User: What chemical problem does this site pose? The target is a DUF1971 domain-containing protein from an uncultured Tateyamaria species, and the binder is an antibody Fv.

Target: MPATRSLPNGVEKYAESPLFAAGKVPESLQKSHSTKSGTYARLVVTAGQVQYFLVGESTRVATINVGDTFVILPMEKHFVQVTDDAEFYLEFCR

Starting design: VH: EVQLVESGGGLVQPGGSLRLSCAASGFTISSYYMHWVRQAPGQGLEWVAYISLVYEYTSYADSVKGRFTISADTSKNTAYLQMNSLRAEDTAVYYCAREHNDDDPYASGPGMGYWGQGTLVTVSS VL: DIQMTQSPSSLSASVGDRVTITCRASQSIYRFLAWYQQKPGKAPKLLIYSATTLQSGVPSRFSGSRSGTDFTLTISSLQPEDFATYYCQQNIHRSQQITFGQGTKVEIK

Predicted complex (target, then binder):
Amino acid sequence: MPATRSLPNGVEKYAESPLFAAGKVPESLQKSHSTKSGTYARLVVTAGQVQYFLVGESTRVATINVGDTFVILPMEKHFVQVTDDAEFYLEFCR
Amino acid sequence: EVQLVESGGGLVQPGGSLRLSCAASGFTISSYYMHWVRQAPGQGLEWVAYISLVYEYTSYADSVKGRFTISADTSKNTAYLQMNSLRAEDTAVYYCAREHNDDDPYASGPGMGYWGQGTLVTVSS
Amino acid sequence: DIQMTQSPSSLSASVGDRVTITCRASQSIYRFLAWYQQKPGKAPKLLIYSATTLQSGVPSRFSGSRSGTDFTLTISSLQPEDFATYYCQQNIHRSQQITFGQGTKVEIK
């Protein structure tokens, strides 16, 4: 993953998803998808680990641990896989 | 244009069951968080449950967990509240409400922008 | 649990008064707060969502503000139709506790 994934100045959190647990991650998040133009998301892990798969010319993988936050860029195609003990949620920013 | 119409309220004895319906029109319920909120006579608002079809997720207030079940039927554009093991303290007007949505079913913000008229549930011996 | 402490529980005011109602959250809820108006026998009506954003069709005399965990609904010049009960509500979907304040009844003086 590129080292610099940060929110631009002036972008603020405006919504959150529910808290997801392993085994209850929605099918829509497990398939390649993206956010709308102009919408950033932060993936916040509260237990276990989440792997973020950035889909492109080659698939890149980031491992996100408890205490990490990970910025999902607008229109970035991705999917996630989680450990059996994972819990996470999404913060939406614009 | 957006409408929510609750039905199914009535008088029921303690320990009984009742199923409430919330028929929606002017939008597709699969794209929104749908809530049940209740108000006991002379009291404030109490959140009961929500369902998100996008996230395949339900949540309940502690006071109803294990007794009430929220569900939806997308072919009828209708949400339901199945209420079992009813108690006197469940007596209230039950409202169906839709969350506000800023063009993104994943990123619904806080606020229930549309409400039904309410349906009265009375639990009495 | 996130507690929403709404104050005052009631107030008396005259048409034209500036009215201020506050809600305090027991922990950070960011801007995940809404304000509602309710008249007797009617469903609540959304006034403000995301702490400060005015719902479409709501008069501009209503405004919301946030300072940390303190949230304020202001009516800049009270009108006869504004006599009602007002509720704040926090709604963080990752929390399983969606909470309304206890309400503030605004009465004619």

Expert: The site mixes charged side chains with nonpolar ones, so a binder must cover greasy surface without stranding a charge. Numbering sequentially along each chain, the target offers a strand bearing E12, K13, Y14 and E16, then a loop bearing P18, L19 and F20. Every structure and outcome here is computed rather than measured.

User: Heavy-chain Y55 lies against target S17, P18, F20 and P26, heavy-chain E56 against P26, and light-chain F32 along K13 to E16. Any binding penalty from heavy-chain Y55F/E56K with light-chain F32I?

Expert: Yes, a predicted penalty, with no dependable pose. A hydroxyl disappears, a charge reverses and a ring is lost together, so none can be singled out. The starting design remains the incumbent, the best so far.

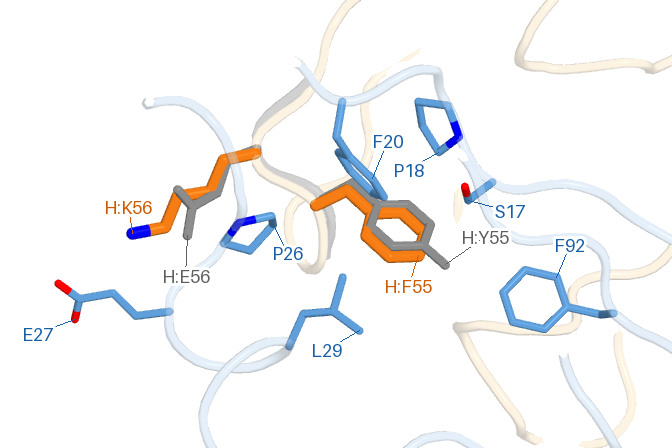
Heavy-chain Y55F/E56K near target P18, F20 and P26, with old side chains gray, new ones orange and target residues blue. Dashes in these pictures mark polar contacts in a single prediction; the discussion ignores those that don't recur across predictions.

User: Heavy-chain V54, in CDR-H2, only grazes target P26 and S28. Say what V54P does to the interaction.

Expert: It is predicted to loosen it, and the placement becomes uncertain. Such light contacts explain little, but proline restricts the backbone and may distort the loop carrying heavy-chain Y55.

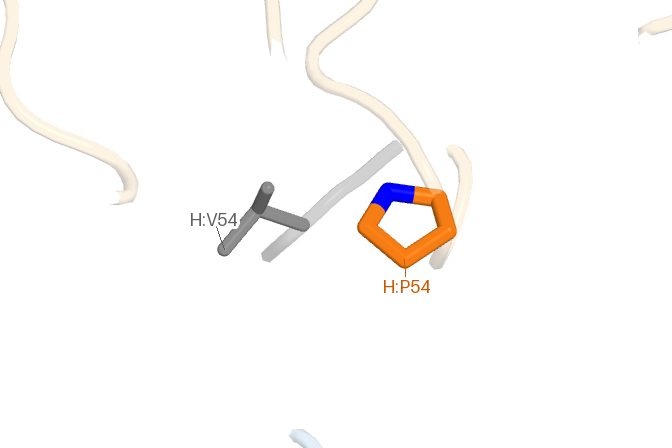
Heavy-chain V54P laid onto the earlier pose, with no target residue close enough to draw.

User: Light-chain I92, in CDR-L3, just brushes target E16. Does I92S weaken the interaction?

Expert: No, the modelled interaction tightens, and this candidate becomes the incumbent. Serine still only brushes E16, though a small polar group may suit that acidic neighbour. The new contacts lie elsewhere: heavy-chain D102 gains a backbone hydrogen bond to target K36 and a salt bridge with target R94, and heavy-chain Y106 meets target L29.

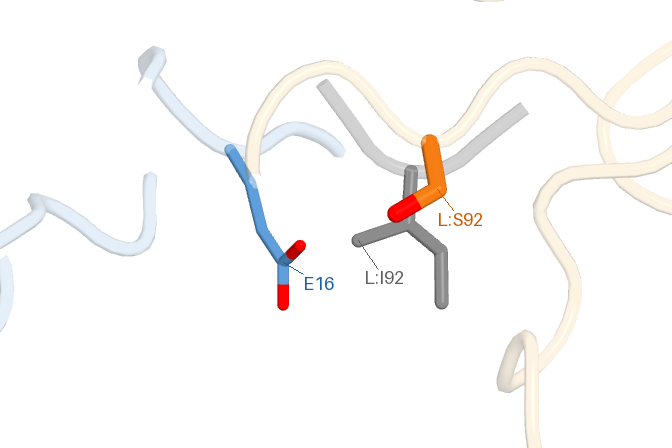
Light-chain I92S beside target E16.

User: Heavy-chain D104, in CDR-H3, rests against target K36. Evaluate the effect of D104Q on affinity.

Expert: Predicted affinity decreases, and no reliable pose emerges. Glutamine is longer and neutral, so it may forfeit an attraction to the lysine. The incumbent stays.

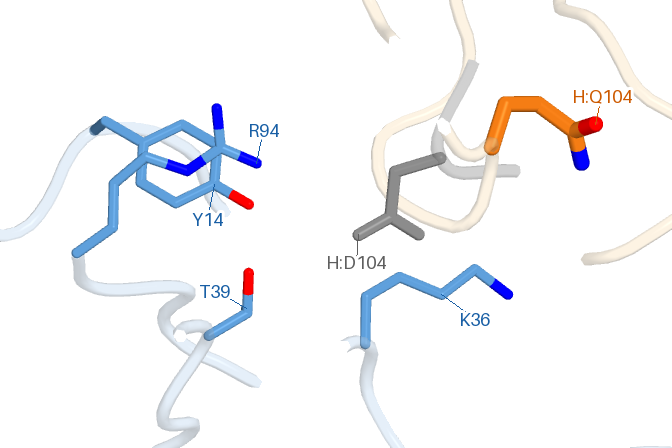
Heavy-chain D104Q with target Y14, K36, T39 and R94.

User: Light-chain Q96 hydrogen-bonds to the backbone of target L19. Predict the outcome of Q96W on complex formation.

Expert: Complex formation is predicted to be strongly disfavoured. With no trustworthy pose the cause is uncertain, but the bulky indole may crowd CDR-L3 or the facing target loop.

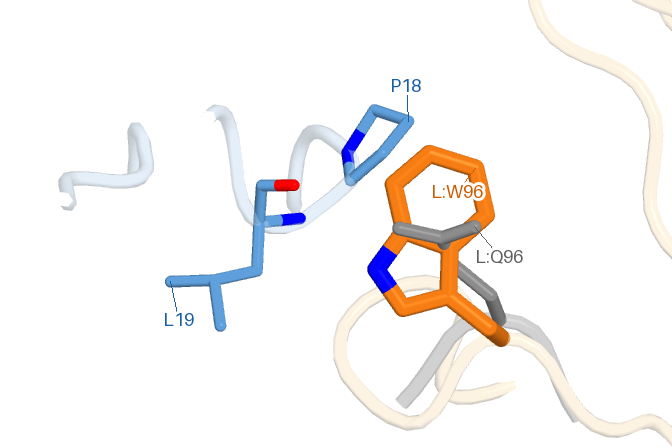
Light-chain Q96W near target P18 and L19.

User: Heavy-chain Y55 still covers target S17, P18, F20 and P26. How should Y55M rank against the incumbent?

Expert: Far below it in predicted binding, with no settled placement. Methionine is hydrophobic but flexible, and probably cannot replace a broad, flat ring against two prolines and a phenylalanine.

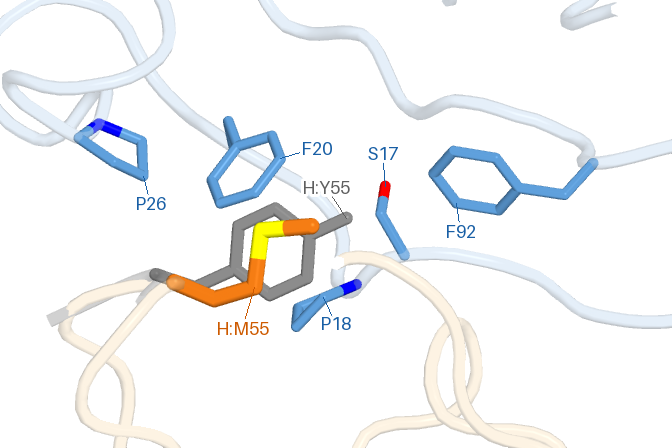
Heavy-chain Y55M facing target S17, P18, F20 and P26.

User: Heavy-chain D102 engages target K36 and R94, and light-chain F32 spans K13 to E16. Light-chain R94 salt-bridges target E16, hydrogen-bonds to Y89 and pairs backbones with S17. Any penalty from heavy-chain D102S with light-chain F32Y/R94L?

Expert: Yes, a large predicted penalty, and the pose becomes doubtful. Removing the binder's side of two salt bridges could be costly, but this candidate cannot apportion the blame.

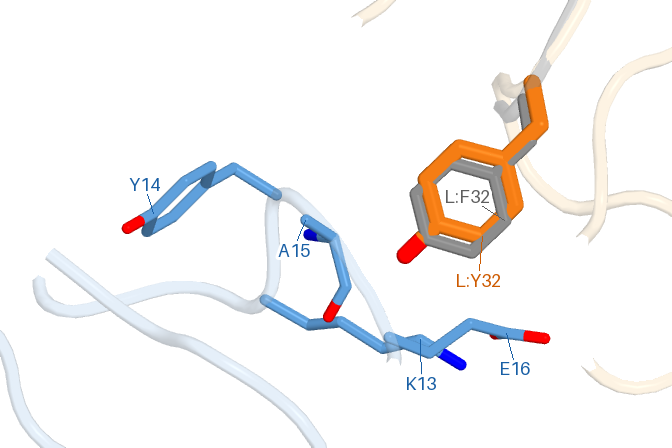
Light-chain F32Y, one of this candidate's substitutions, beside target K13 to E16.

User: Light-chain Y30 leans on target K13 and hydrogen-bonds to its backbone, while light-chain R94 holds E16, S17 and Y89. Say what Y30E/R94Y does to the interaction.

Expert: It loosens it greatly in the prediction, leaving no credible pose. The pair removes a positive charge and adds a negative one near an acidic stretch of the target, a plausible cost, though neither substitution is isolated.

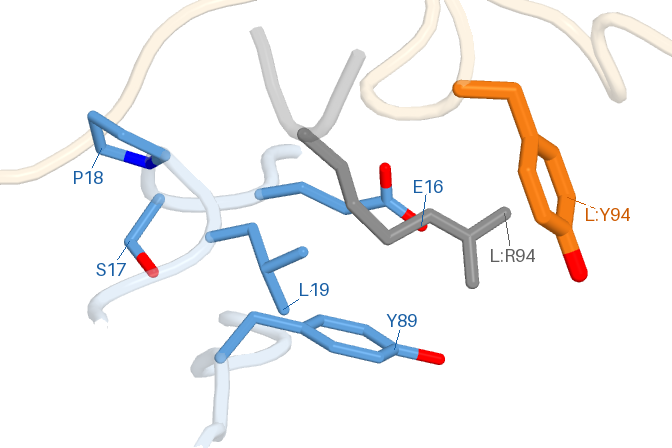
Light-chain R94Y laid onto the earlier pose, near target E16, S17 and Y89.

User: Take light-chain R94 alone, with those same contacts to target E16, S17 and Y89. Does R94F weaken the interaction?

Expert: Yes, the computed interaction is far weaker, and the binder cannot be placed with confidence. Phenylalanine offers neither a charge for E16 nor a side-chain hydrogen bond for Y89. Losing arginine could therefore also account for the leucine and tyrosine candidates.

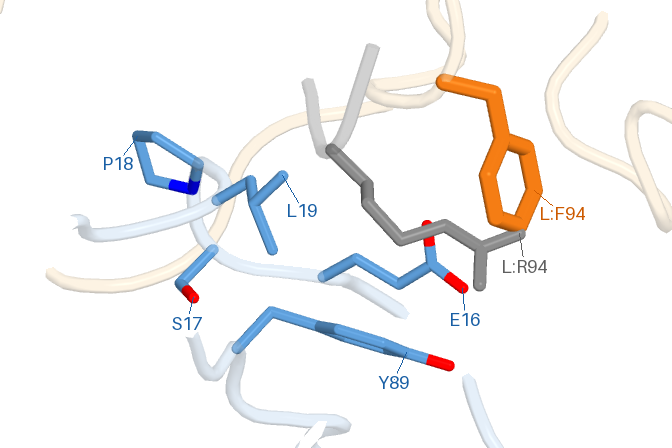
Light-chain R94F laid onto the earlier pose, near target E16, S17 and Y89.

User: Heavy-chain Y106, in CDR-H3, sits against target L29 and F92. Evaluate the effect of Y106L on affinity.

Expert: There is no discernible effect on predicted affinity, so the incumbent stays. Leucine makes no lasting target contact, and heavy-chain D102 loses its backbone hydrogen bond to target K36. Apparently those contacts contribute little.

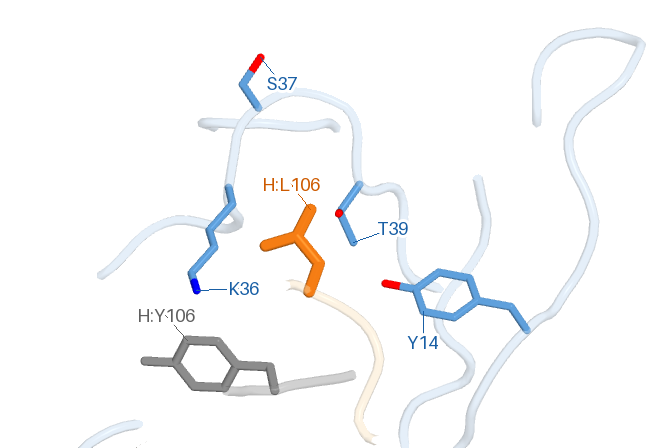
Heavy-chain Y106L near target Y14, K36 and T39, with the old binder laid onto the new pose.

User: Light-chain F32, in CDR-L1, lies along target K13, Y14, A15 and E16. Predict the outcome of F32Y alone on complex formation.

Expert: It is predicted to be disfavoured, with an uncertain pose. The only addition is a hydroxyl, which may lack room or a partner against the strand. The penalty is smaller than when heavy-chain D102S and light-chain R94L accompany it.

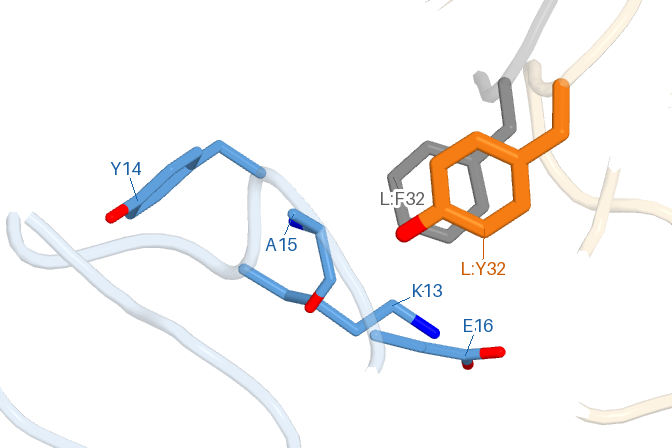
Light-chain F32Y against target K13, Y14, A15 and E16.

User: Light-chain Y30 touches target K13 and bonds to its backbone. How should Y30Q rank against the incumbent?

Expert: Below it in predicted binding, without a firm pose. Glutamine can hydrogen-bond too, so tyrosine's reach and flat surface against the lysine probably matter.

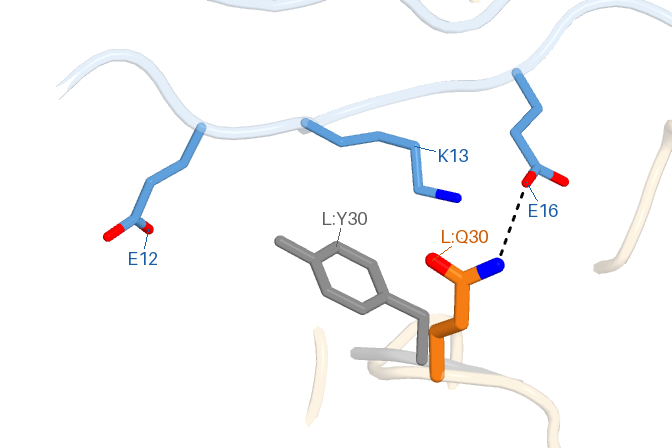
Light-chain Y30Q near target E12, K13 and E16.

User: Back to heavy-chain Y55, over target S17, P18, F20 and P26. Any binding penalty from Y55L?

Expert: Yes, a predicted penalty, milder than methionine's, and again no dependable placement. Two nonpolar replacements now fall short, suggesting that hydrophobicity alone does not satisfy this patch.

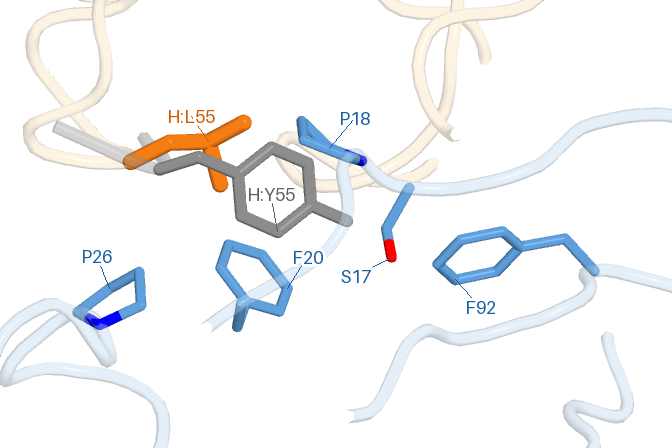
Heavy-chain Y55L facing target S17, P18, F20 and P26.

User: Light-chain R31 salt-bridges target E12 and hydrogen-bonds to the K13 backbone, while light-chain H93 skims E16 through L19. Say what R31K/H93K does to the interaction.

Expert: It tightens the predicted interaction, and both substitutions join the incumbent. K31 keeps the salt bridge but loses the backbone bond, and K93 still only skims the target. Extra positive charge near target E16 might help, but the contacts do not explain the gain, and neither lysine can claim it alone.

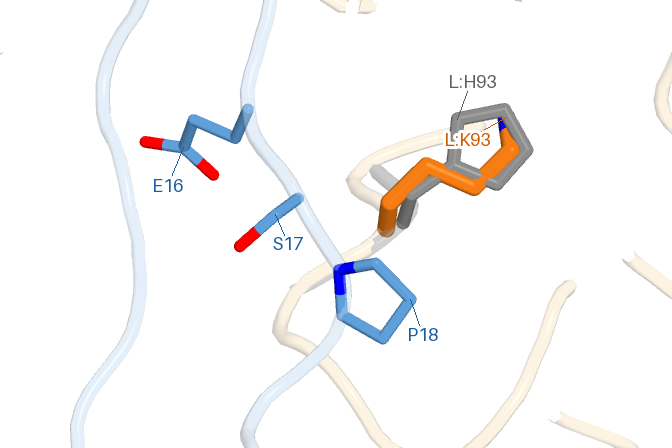
Light-chain H93K beside target E16, S17 and P18.

User: Heavy-chain Y57 rests on target P18 and F20, light-chain Y30 on K13, and light-chain F32 along K13 to E16. Does heavy-chain Y57L with light-chain Y30R/F32W weaken the interaction?

Expert: Yes, it is predicted to weaken it greatly, and no convincing pose remains. Three aromatic contacts change at once. Arginine might repel target K13 and tryptophan might crowd the strand, but their shares are unknown.

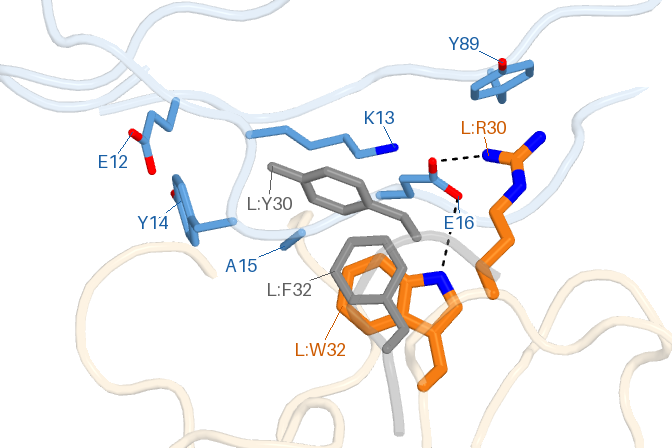
Light-chain Y30R/F32W along target E12 to E16.

User: Heavy-chain Y55 covers target S17, P18, F20 and P26, and heavy-chain D102 salt-bridges target R94. Evaluate the effect of Y55D/D102E on affinity.

Expert: Predicted affinity decreases, so the incumbent stays. D55 reaches only P18 and F20, and E102 has no steady contact. Heavy-chain D104 gains a hydrogen bond to target Y14, while light-chain K31 loses its bridge to E12. A small acid seems ill suited to that nonpolar patch, though either substitution could contribute.

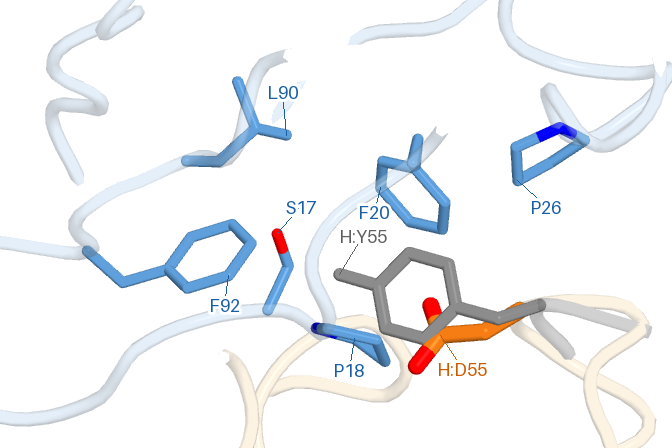
Heavy-chain Y55D near target S17, P18, F20 and P26.

User: In the incumbent, heavy-chain G109 and light-chain S95 and Q96 make no consistent target contact. Predict the outcome of heavy-chain G109T with light-chain S95N/Q96P on complex formation.

Expert: It is predicted to be strongly favoured, and all three enter the incumbent. T109 just brushes target Y14, and N95 and P96 still lack steady contacts. However, light-chain K93 now settles against target E16, and light-chain R94 adds a backbone hydrogen bond to it. Replacing glycine and introducing proline may steady the CDR3 loops, but no single substitution can be credited.

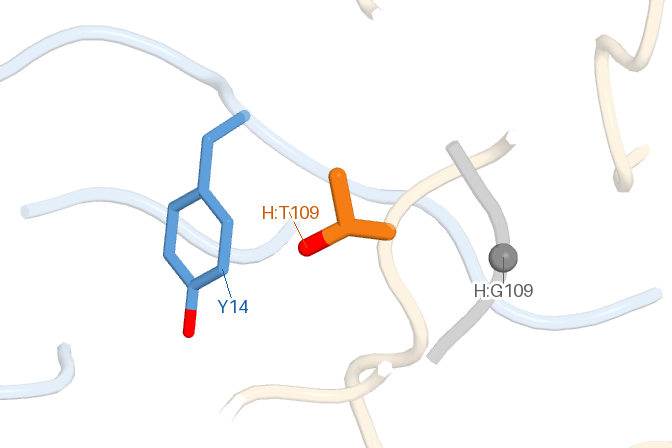
Heavy-chain G109T beside target Y14.

User: Heavy-chain I29, in CDR-H1, has no stable target contact, and heavy-chain D102 now makes just a backbone hydrogen bond to target K36. How should I29V/D102E rank against the incumbent?

Expert: Level with it in predicted binding, so neither is kept. V29 also lacks contact, and E102 preserves the backbone bond, which plausibly depends little on side-chain length. This hints that heavy-chain Y55D causes the earlier pair's penalty, although the surrounding design differs.

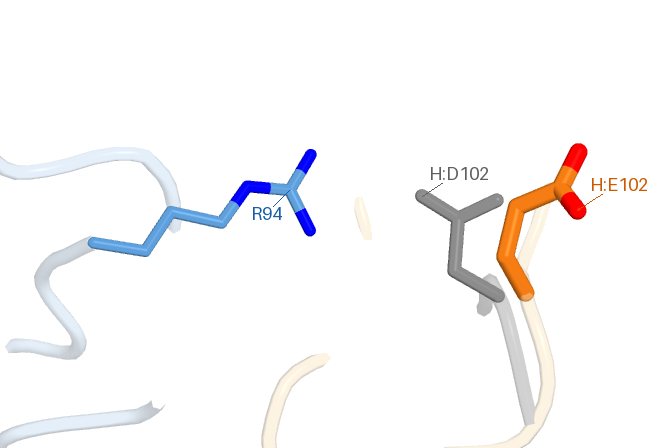
Heavy-chain D102E near target R94.

User: Which design is best overall?

Expert: The one carrying heavy-chain G109T and light-chain R31K/I92S/H93K/S95N/Q96P. Its predicted binding is far better than the starting design's, and its interface is confidently modelled.

Final design: VH: EVQLVESGGGLVQPGGSLRLSCAASGFTISSYYMHWVRQAPGQGLEWVAYISLVYEYTSYADSVKGRFTISADTSKNTAYLQMNSLRAEDTAVYYCAREHNDDDPYASTPGMGYWGQGTLVTVSS VL: DIQMTQSPSSLSASVGDRVTITCRASQSIYKFLAWYQQKPGKAPKLLIYSATTLQSGVPSRFSGSRSGTDFTLTISSLQPEDFATYYCQQNSKRNPQITFGQGTKVEIK

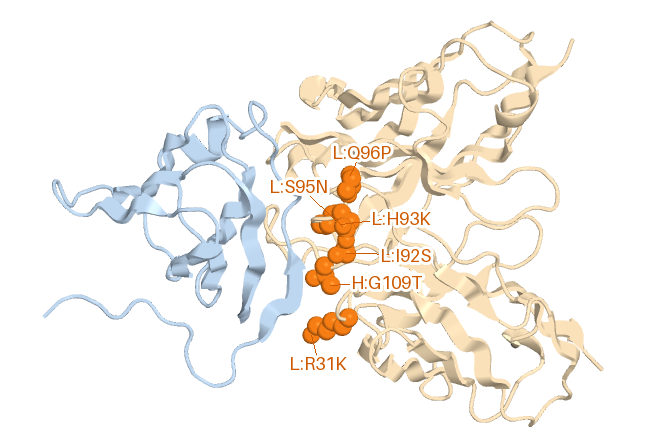
The whole final complex, with the target pale blue, the binder pale orange and side chains that differ from the start as orange spheres.

User: What does this target want from a binder?

Expert: The predictions favour a polar, positively charged cluster around target E16. Light-chain R94 supplies the salt bridge and also bonds to target S17 and Y89, while light-chain S92 hydrogen-bonds to E16 and K93 lies against it.

They also favour particular aromatics: light-chain Y30 and F32 along the target strand from K13 to E16, and heavy-chain Y55 over P18, F20 and P26, with Y57 alongside. Aspartate is preferred to glutamine at heavy-chain 104, beside target K36, whereas heavy-chain 102 and 106 appear more tolerant. Heavy-chain T109 with light-chain N95 and P96 is favoured as a set, perhaps for loop shape.

The predictions argue against replacing light-chain R94 with an uncharged residue, trading the rings at heavy-chain 55 or light-chain 30 for non-aromatic side chains, adding even a hydroxyl to light-chain F32, or placing proline at heavy-chain 54 or tryptophan at light-chain 96.